Student: Which surface of this DUF4176 domain-containing protein from Lactobacillales does the minibinder cover?

Target: MSKILPIGSIVYLNKGNQKLMILNRGVTIHQNKQDVLFDYSAAIYPMGLNPDQLFYFNHEDVDRIVFKGYSDEEEDRFVELYLQWLEENKEKVVKGRTK

Starting binder: GRRRAERRLAALLRRYGLSEETVEAALRLVRRYYGDPHFRAALENALSFASRPDFPEAYGYELYNNVTLAAIAARNR

Predicted starting complex, target first:
């Protein structure tokens, strides 16, 4: 369940109809008067990075994985450390919600 | 404050092998947006995660990108 996706993964979100390509993990943004963390930032595939059309969501918001990005032992360690950091900081870091 | 955040960010980016040009680009974003409390919150989360002892050095660009994303959000406010 908590299998954070690698950079380059392409997904559809629940209730979404466009392919999104994951660009970064563990991104904090200001939303609804509080600072919240999302597991992912993503761009519209195949456009790529566009500062005016960035998407933020959590792993739980992913409906379908179209393509899973490259993953090796370093990626596995990154994900492990990210999940450990989230758990250690769960009282200070508020996870965001997609509407 | 800002000077301390700059020192922490620069030290981490250098430890992870990012170029001095990239380090200076990141520091310019901090100087420009540190007055925004939401940028500060995002920066602190990014620094906290990237400060972990076993953080994979190849992933230094995710720290840089998180700073860039925080700056984009601040610019758009």
């Amino acid at each position: 369940m908590s299998k954070i996706l690698p950079i380059g993964s392409i997904v559809y979100l629940n209730k979404g109809n466009q392919k999104l390509m994951i660009l970064n993990r563990g991104v904090t943004i200001h939303q609804n008067k509080q600072d919240v963390l999302f597991d992912y930032s993503a761009a519209i595939y195949p456009m790529g990075l566009n500062p005016d059309q960035l998407f933020y969501f959590n792993h739980e918001d992913v409906d379908r994985i179209v393509f899973k990005g490259y993953s090796d032992e370093e990626e596995d360690r990154f994900v492990e450390l990210y999940l450990q950091w989230l758990e250690e900081n769960k009282e200070k870091v508020v996870k965001g919600r997609t509407k | 404050g800002r000077r301390r955040a700059e020192r922490r960010l620069a030290a981490l980016l250098r430890r992870y092998g990012l170029s001095e040009e990239t380090v200076e680009a990141a520091l310019r974003l901090v100087r420009r947006y540190y007055g925004d409390p939401h940028f500060r919150a995002a920066l602190e989360n990014a620094l906290s995660f990237a400060s972990r002892p076993d953080f994979p050095e190849a992933y230094g660009y995710e720290l840089y990108n998180n700073v860039t994303l925080a700056a984009i959000a601040a610019r758009n406010r």

Tutor: The binder's third and fourth helices and their connecting loop cover a helical face bearing target F78, L81 and W85, plus strands and loops around N24 to D35 and P51. Every structure and binding outcome here is computed, not measured.

Student: Is the binder mutation set S48F/E62I/L69Q neutral for binding?

Tutor: No, it's predicted to be highly detrimental. Originally S48 hydrogen-bonds to target W85, E62 pairs with target R25, and L69 touches target N24 and V27. The variant has no reliable pose, so no single mutation can be blamed.

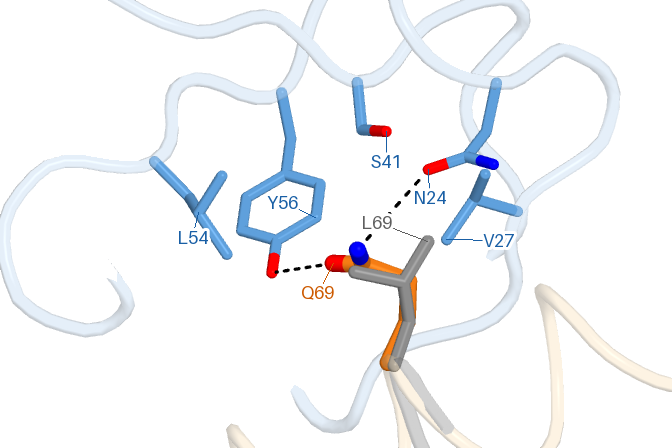
L69Q near target N24 and V27, with the old side chain gray, the new orange and the target blue. In every panel, a dashed line is a polar contact in that particular model; the text goes by what most predictions agree on, which may be fewer bonds.

Student: Would E62R make the binder better?

Tutor: Probably not; it looks worse. In the fourth helix, arginine hydrogen-bonds to the backbone of target R25 and G26 but loses the R25 salt bridge. Like charges plausibly clash here.

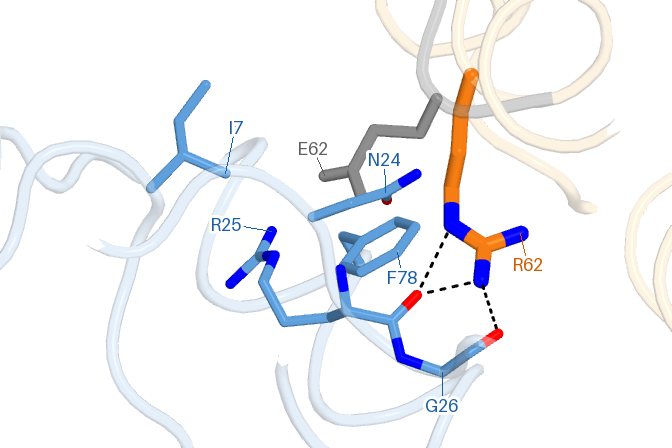
E62R beside target R25, G26 and F78.

Student: Is L69A predicted to be the better binder?

Tutor: No, predicted comparable. Alanine only grazes target V27, while binder N76 gains a hydrogen bond to target P51's backbone. Leucine seems dispensable, but the starting design stays.

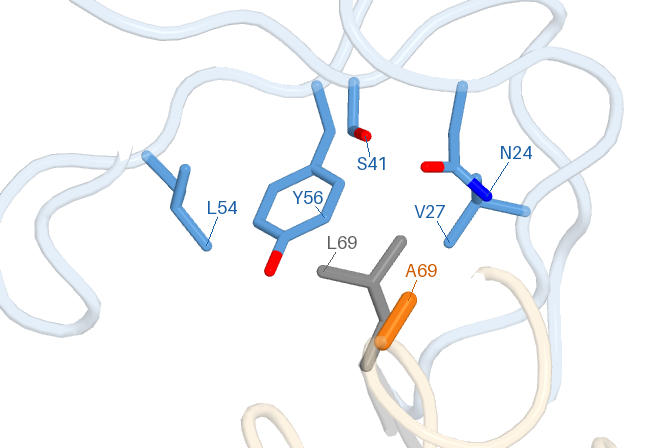
L69A near target N24 and V27.

Student: True or false: H38F would outperform the best design so far.

Tutor: False, it's expected to underperform badly. In the third helix, phenylalanine still lies against target H30 and D35 but cannot make histidine's hydrogen bonds to them, which probably explains the loss.

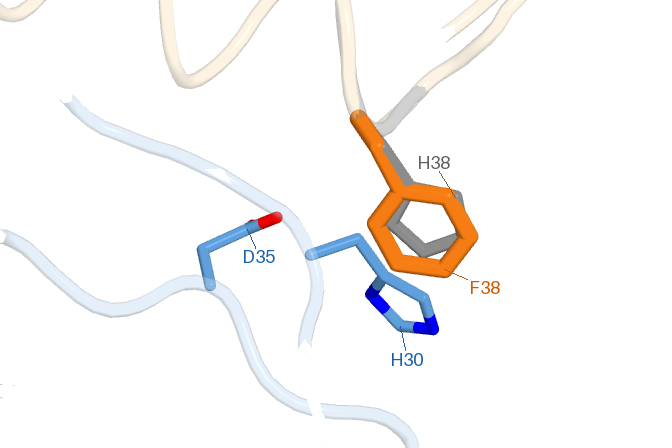
H38F against target H30 and D35.

Student: Is A73E a neutral change?

Tutor: No, it's predicted to be beneficial, and we keep it. Alanine, late in the fourth helix, has no lasting contact. Glutamate reaches target I29 and Y56 and hydrogen-bonds to the tyrosine, apparently extending the interface.

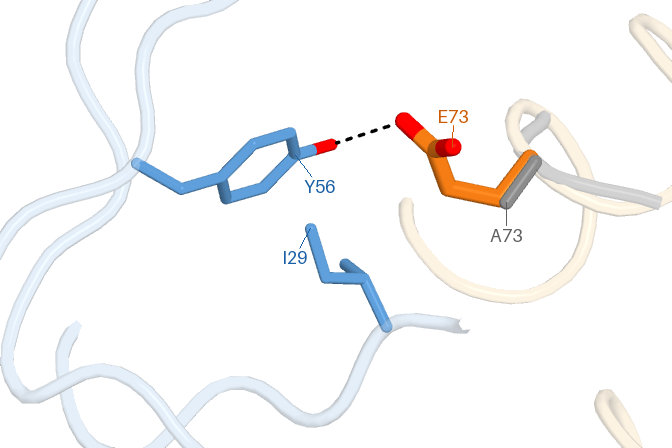
A73E beside target I29 and Y56.

Student: Would L69R improve on that?

Tutor: Probably not; it looks worse. Arginine keeps target V27 and L54 and trades N24 for Y56. It gains no hydrogen bond, perhaps leaving its charge poorly satisfied.

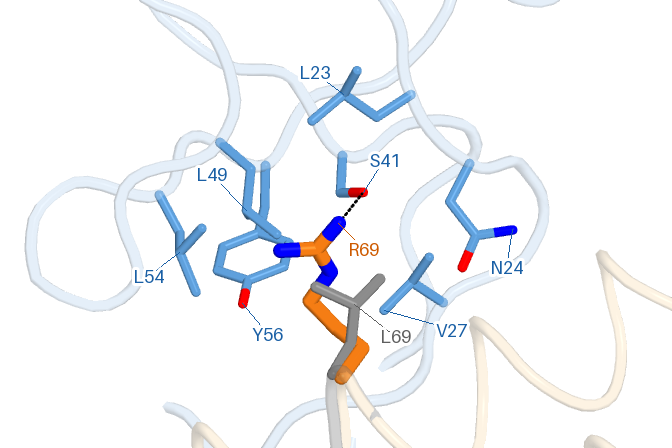
L69R among target N24, V27, L54 and Y56.

Student: Is D54N/L69V the better binder?

Tutor: Yes, predicted better, so both carry forward. In the binder's loop, N54 gives up the salt bridge to target R77, while V69 sits against target V27 and Y56. Valine's compact shape may suit those strands, but the mutations aren't separated.

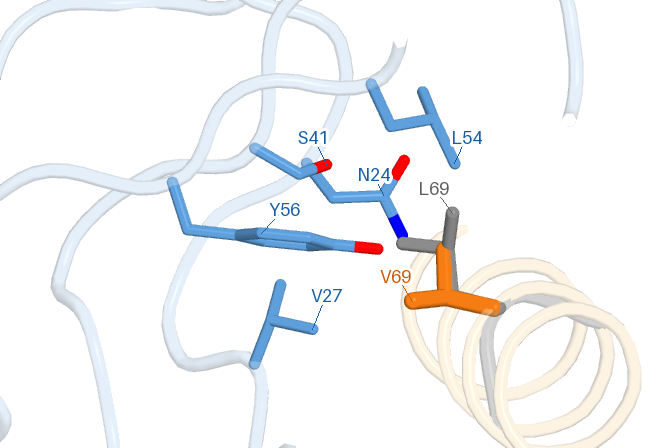
L69V near target V27 and Y56.

Student: True or false: F49W/N66S/E73F would beat the best design so far.

Tutor: False, it's predicted to fall far short, with no dependable pose. Binder F49 nestles among target F78, L81, Y82 and W85, where tryptophan may be too large. Phenylalanine also can't make E73's hydrogen bond, while N66 has little contact to lose. The cause stays unresolved.

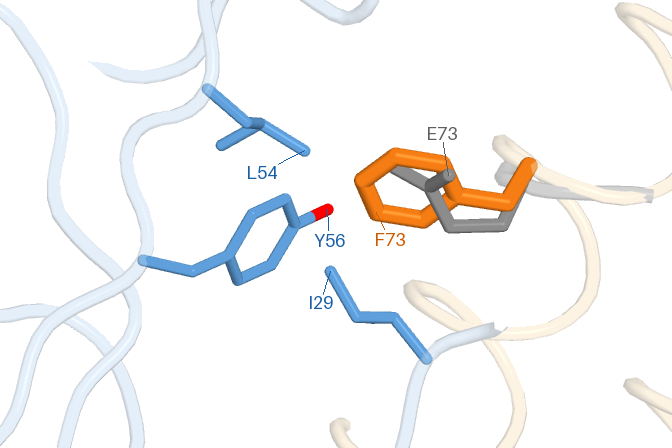
E73F, laid onto the earlier design's pose, near target I29 and Y56.

Student: Is P56F/A58Y neutral?

Tutor: No, it's strongly detrimental in the prediction. Binder F56 loses proline's contact with target F78. Y58 reaches that ring and hydrogen-bonds to target R25 and E75, but binder Y59 loses its hold on E75. The new tyrosine may displace its neighbour.

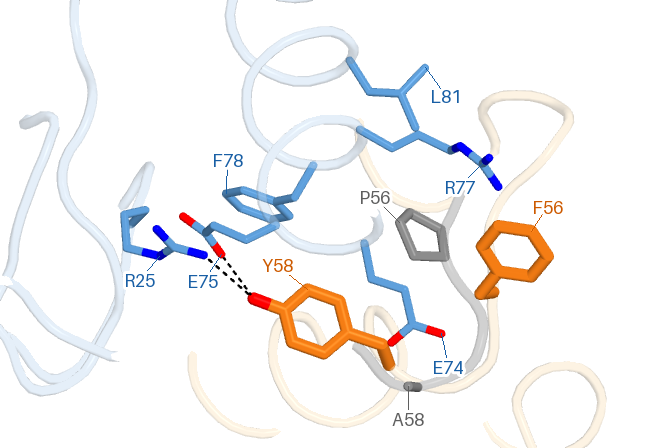
P56F/A58Y near target R25, E75, R77 and F78.

Student: Would V23I/V69R help?

Tutor: Probably not; it looks worse. Binder position 23, in the second helix, makes no stable target contact either way. R69 adds hydrogen bonds to target N24 and S41, so the contacts don't explain the decline.

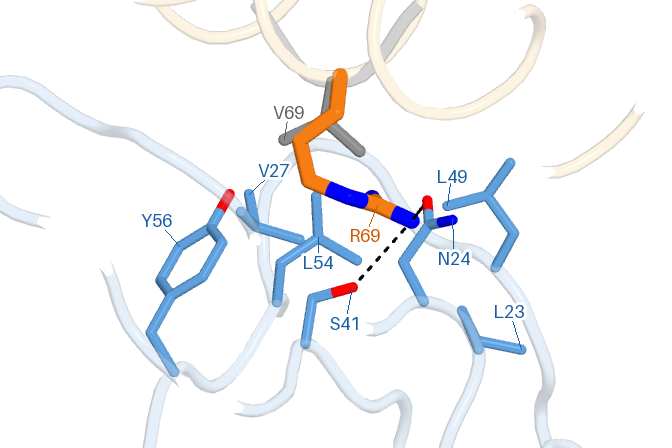
V69R among target N24, V27, S41 and Y56.

Student: Does E73V come out as the better binder?

Tutor: No, predicted worse. Valine keeps target I29 but loses Y56, suggesting that glutamate's reach and hydrogen bond matter.

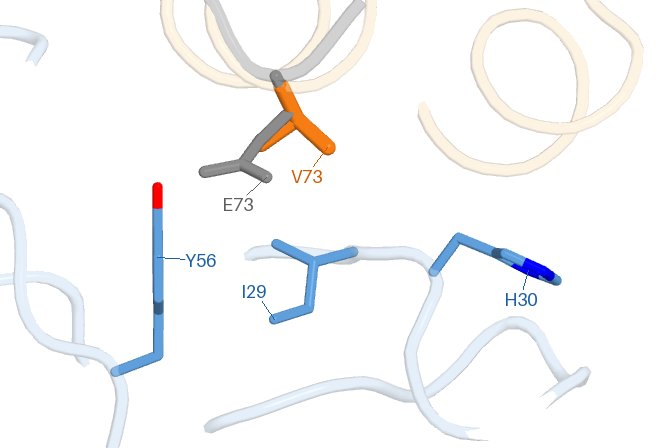
E73V near target I29 and Y56.

Student: True or false: R75L would bind better.

Tutor: False, it's expected to underperform. Near the binder's end, R75 forms a salt bridge with target D52. Uncharged leucine finds no partner, the likely cost.

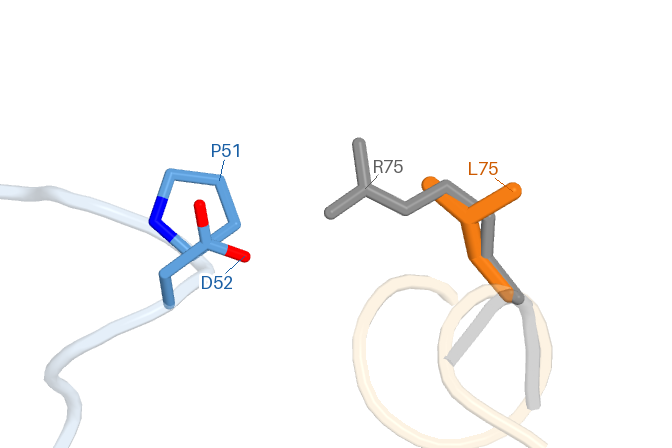
R75L near target P51 and D52.

Student: Does N45M leave binding unchanged?

Tutor: No, it's predicted to be very damaging, and no convincing pose remains. In the third helix, N45 hydrogen-bonds to target T28 and rests on W85, linking strand and helix. Longer, nonpolar methionine presumably can't do both.

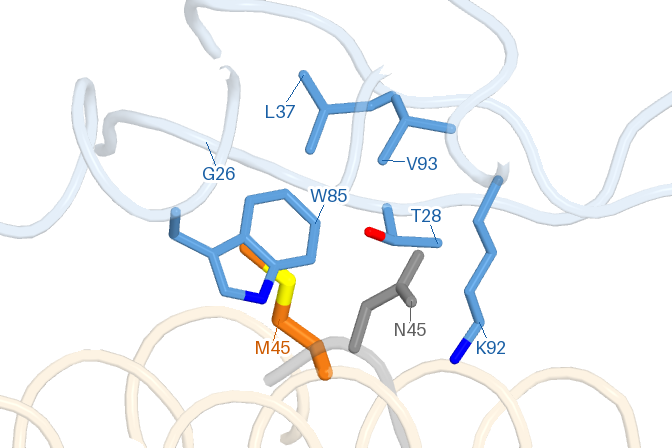
N45M near target T28 and W85.

Student: Would E57R/T68I/V69R make it better?

Tutor: Probably, yes, and all three are kept. R69 retains target V27 and Y56, adding hydrogen bonds to Y56 and the T28 backbone. Binder R57 brushes target E74, possibly a better charge match, and I68 stays off the interface. Since arginine at 69 fares worse in earlier steps, its value may depend on its surroundings, or the other mutations may supply the gain.

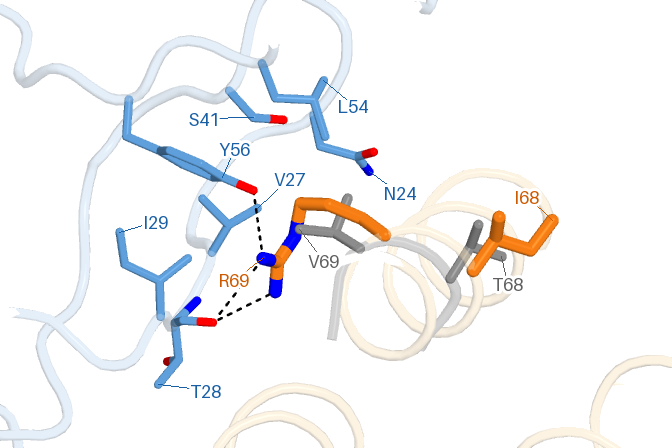
V69R and T68I near target V27, T28 and Y56.

Student: Is N54D/E73Q predicted to bind better?

Tutor: No, predicted much worse. Binder D54 restores the salt bridge to target R77. Q73 swaps target Y56 for the H30 backbone, and binder R69 loses its bond to target T28. That rearrangement may be responsible, though neither mutation is isolated.

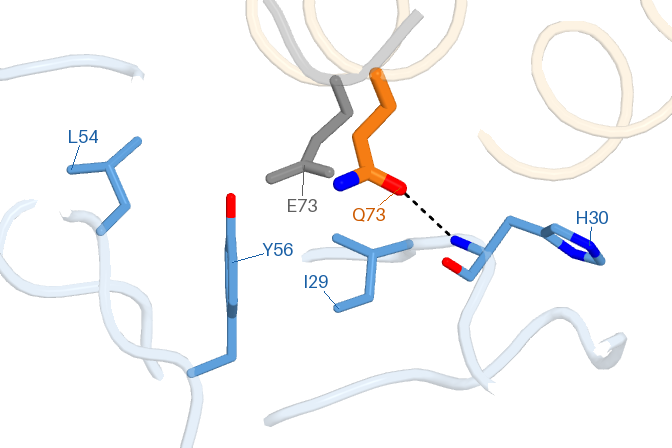
E73Q near target I29, H30 and Y56.

Student: True or false: R52Y would outdo the best design so far.

Tutor: False, it's modelled as weaker. In the binder's loop, tyrosine keeps target W85 and hydrogen-bonds to E88 and N89, but the E88 salt bridge disappears, as does binder R69's bond to target Y56. Positive charge seems preferable here.

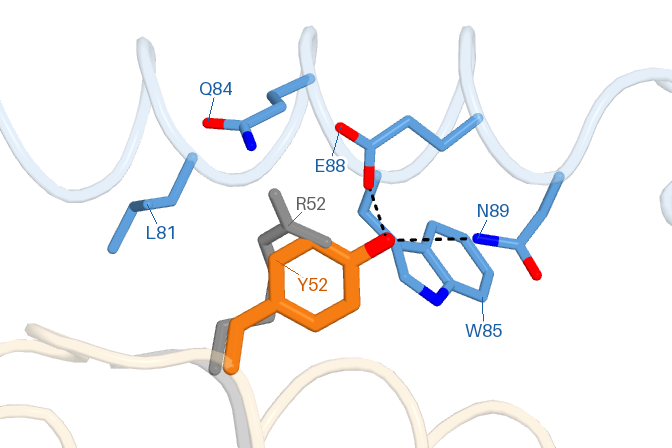
R52Y beside target W85, E88 and N89.

Student: Is P37K/F55L/N76K neutral?

Tutor: No, it's predicted to be sharply detrimental. Binder K37 loses a faint touch on target D35, and K76 keeps the bond to target P51. Both L55 and binder P56 lose contact with target F78, so uncovering that ring is a plausible but unproven cause.

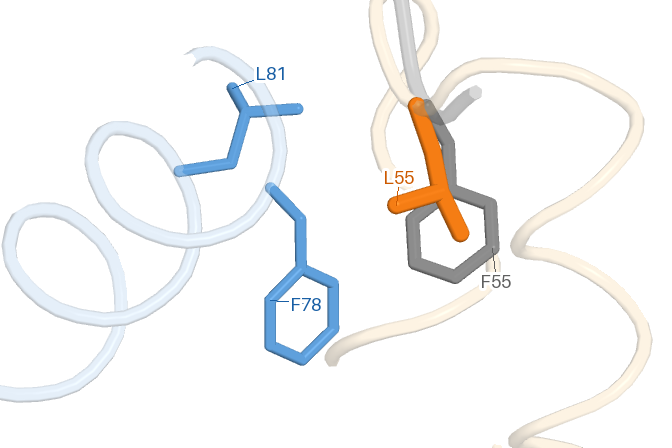
F55L near target F78 and L81.

Student: Would L18F/S48A/E62N be an improvement?

Tutor: Probably not; it looks far worse, with no trustworthy pose. Binder L18 lies off the interface, but alanine can't make S48's hydrogen bond to target W85, and asparagine lacks E62's charge for target R25. Any of the three could contribute.

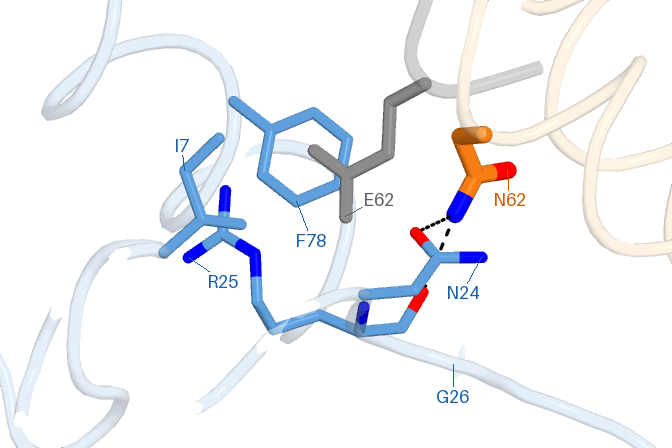
E62N near target N24, R25 and F78.

Student: Which design is best overall?

Tutor: The one carrying D54N/E57R/T68I/L69R/A73E, predicted to bind far better than the start: GRRRAERRLAALLRRYGLSEETVEAALRLVRRYYGDPHFRAALENALSFASRPNFPRAYGYELYNNVIRAAIEARNR

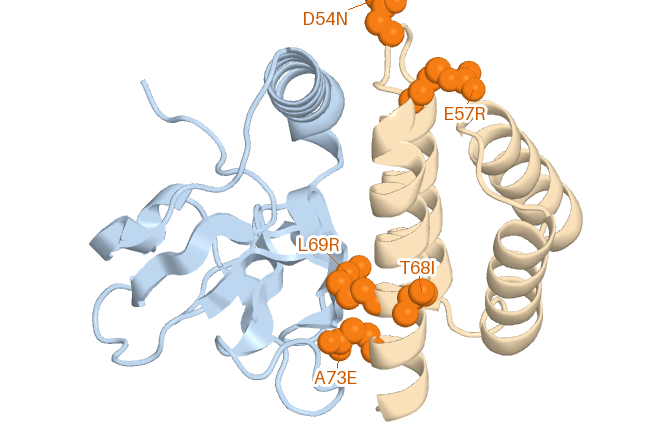
The final complex, with the target pale blue, the binder pale orange and side chains differing from the start as orange spheres.

Student: What does this target want from a binder?

Tutor: The predictions favor ring-shaped cover over target F78 and its neighbours, supplied by binder F49, F55, P56 and Y59, although these are not probed singly. Around that, they favor well-matched hydrogen bonders: binder H38 for target H30 and D35, N45 for T28, and E73 for Y56. Binder S48 bonds to target W85, but is only changed alongside other residues.

They also favor complementary charges: binder E62 facing target R25, and R52 facing E88. Binder R75 is preferred to leucine, though its bridge to target D52 isn't evident in the final model. Position 69 depends on context, and the bridge to target R77 appears expendable.

Avoid nonpolar replacements at binder 38, 45, 73 and 75, a positive charge at 62, and trading arginine for tyrosine at 52. Extra hydrogen bonds alone don't ensure better predicted binding.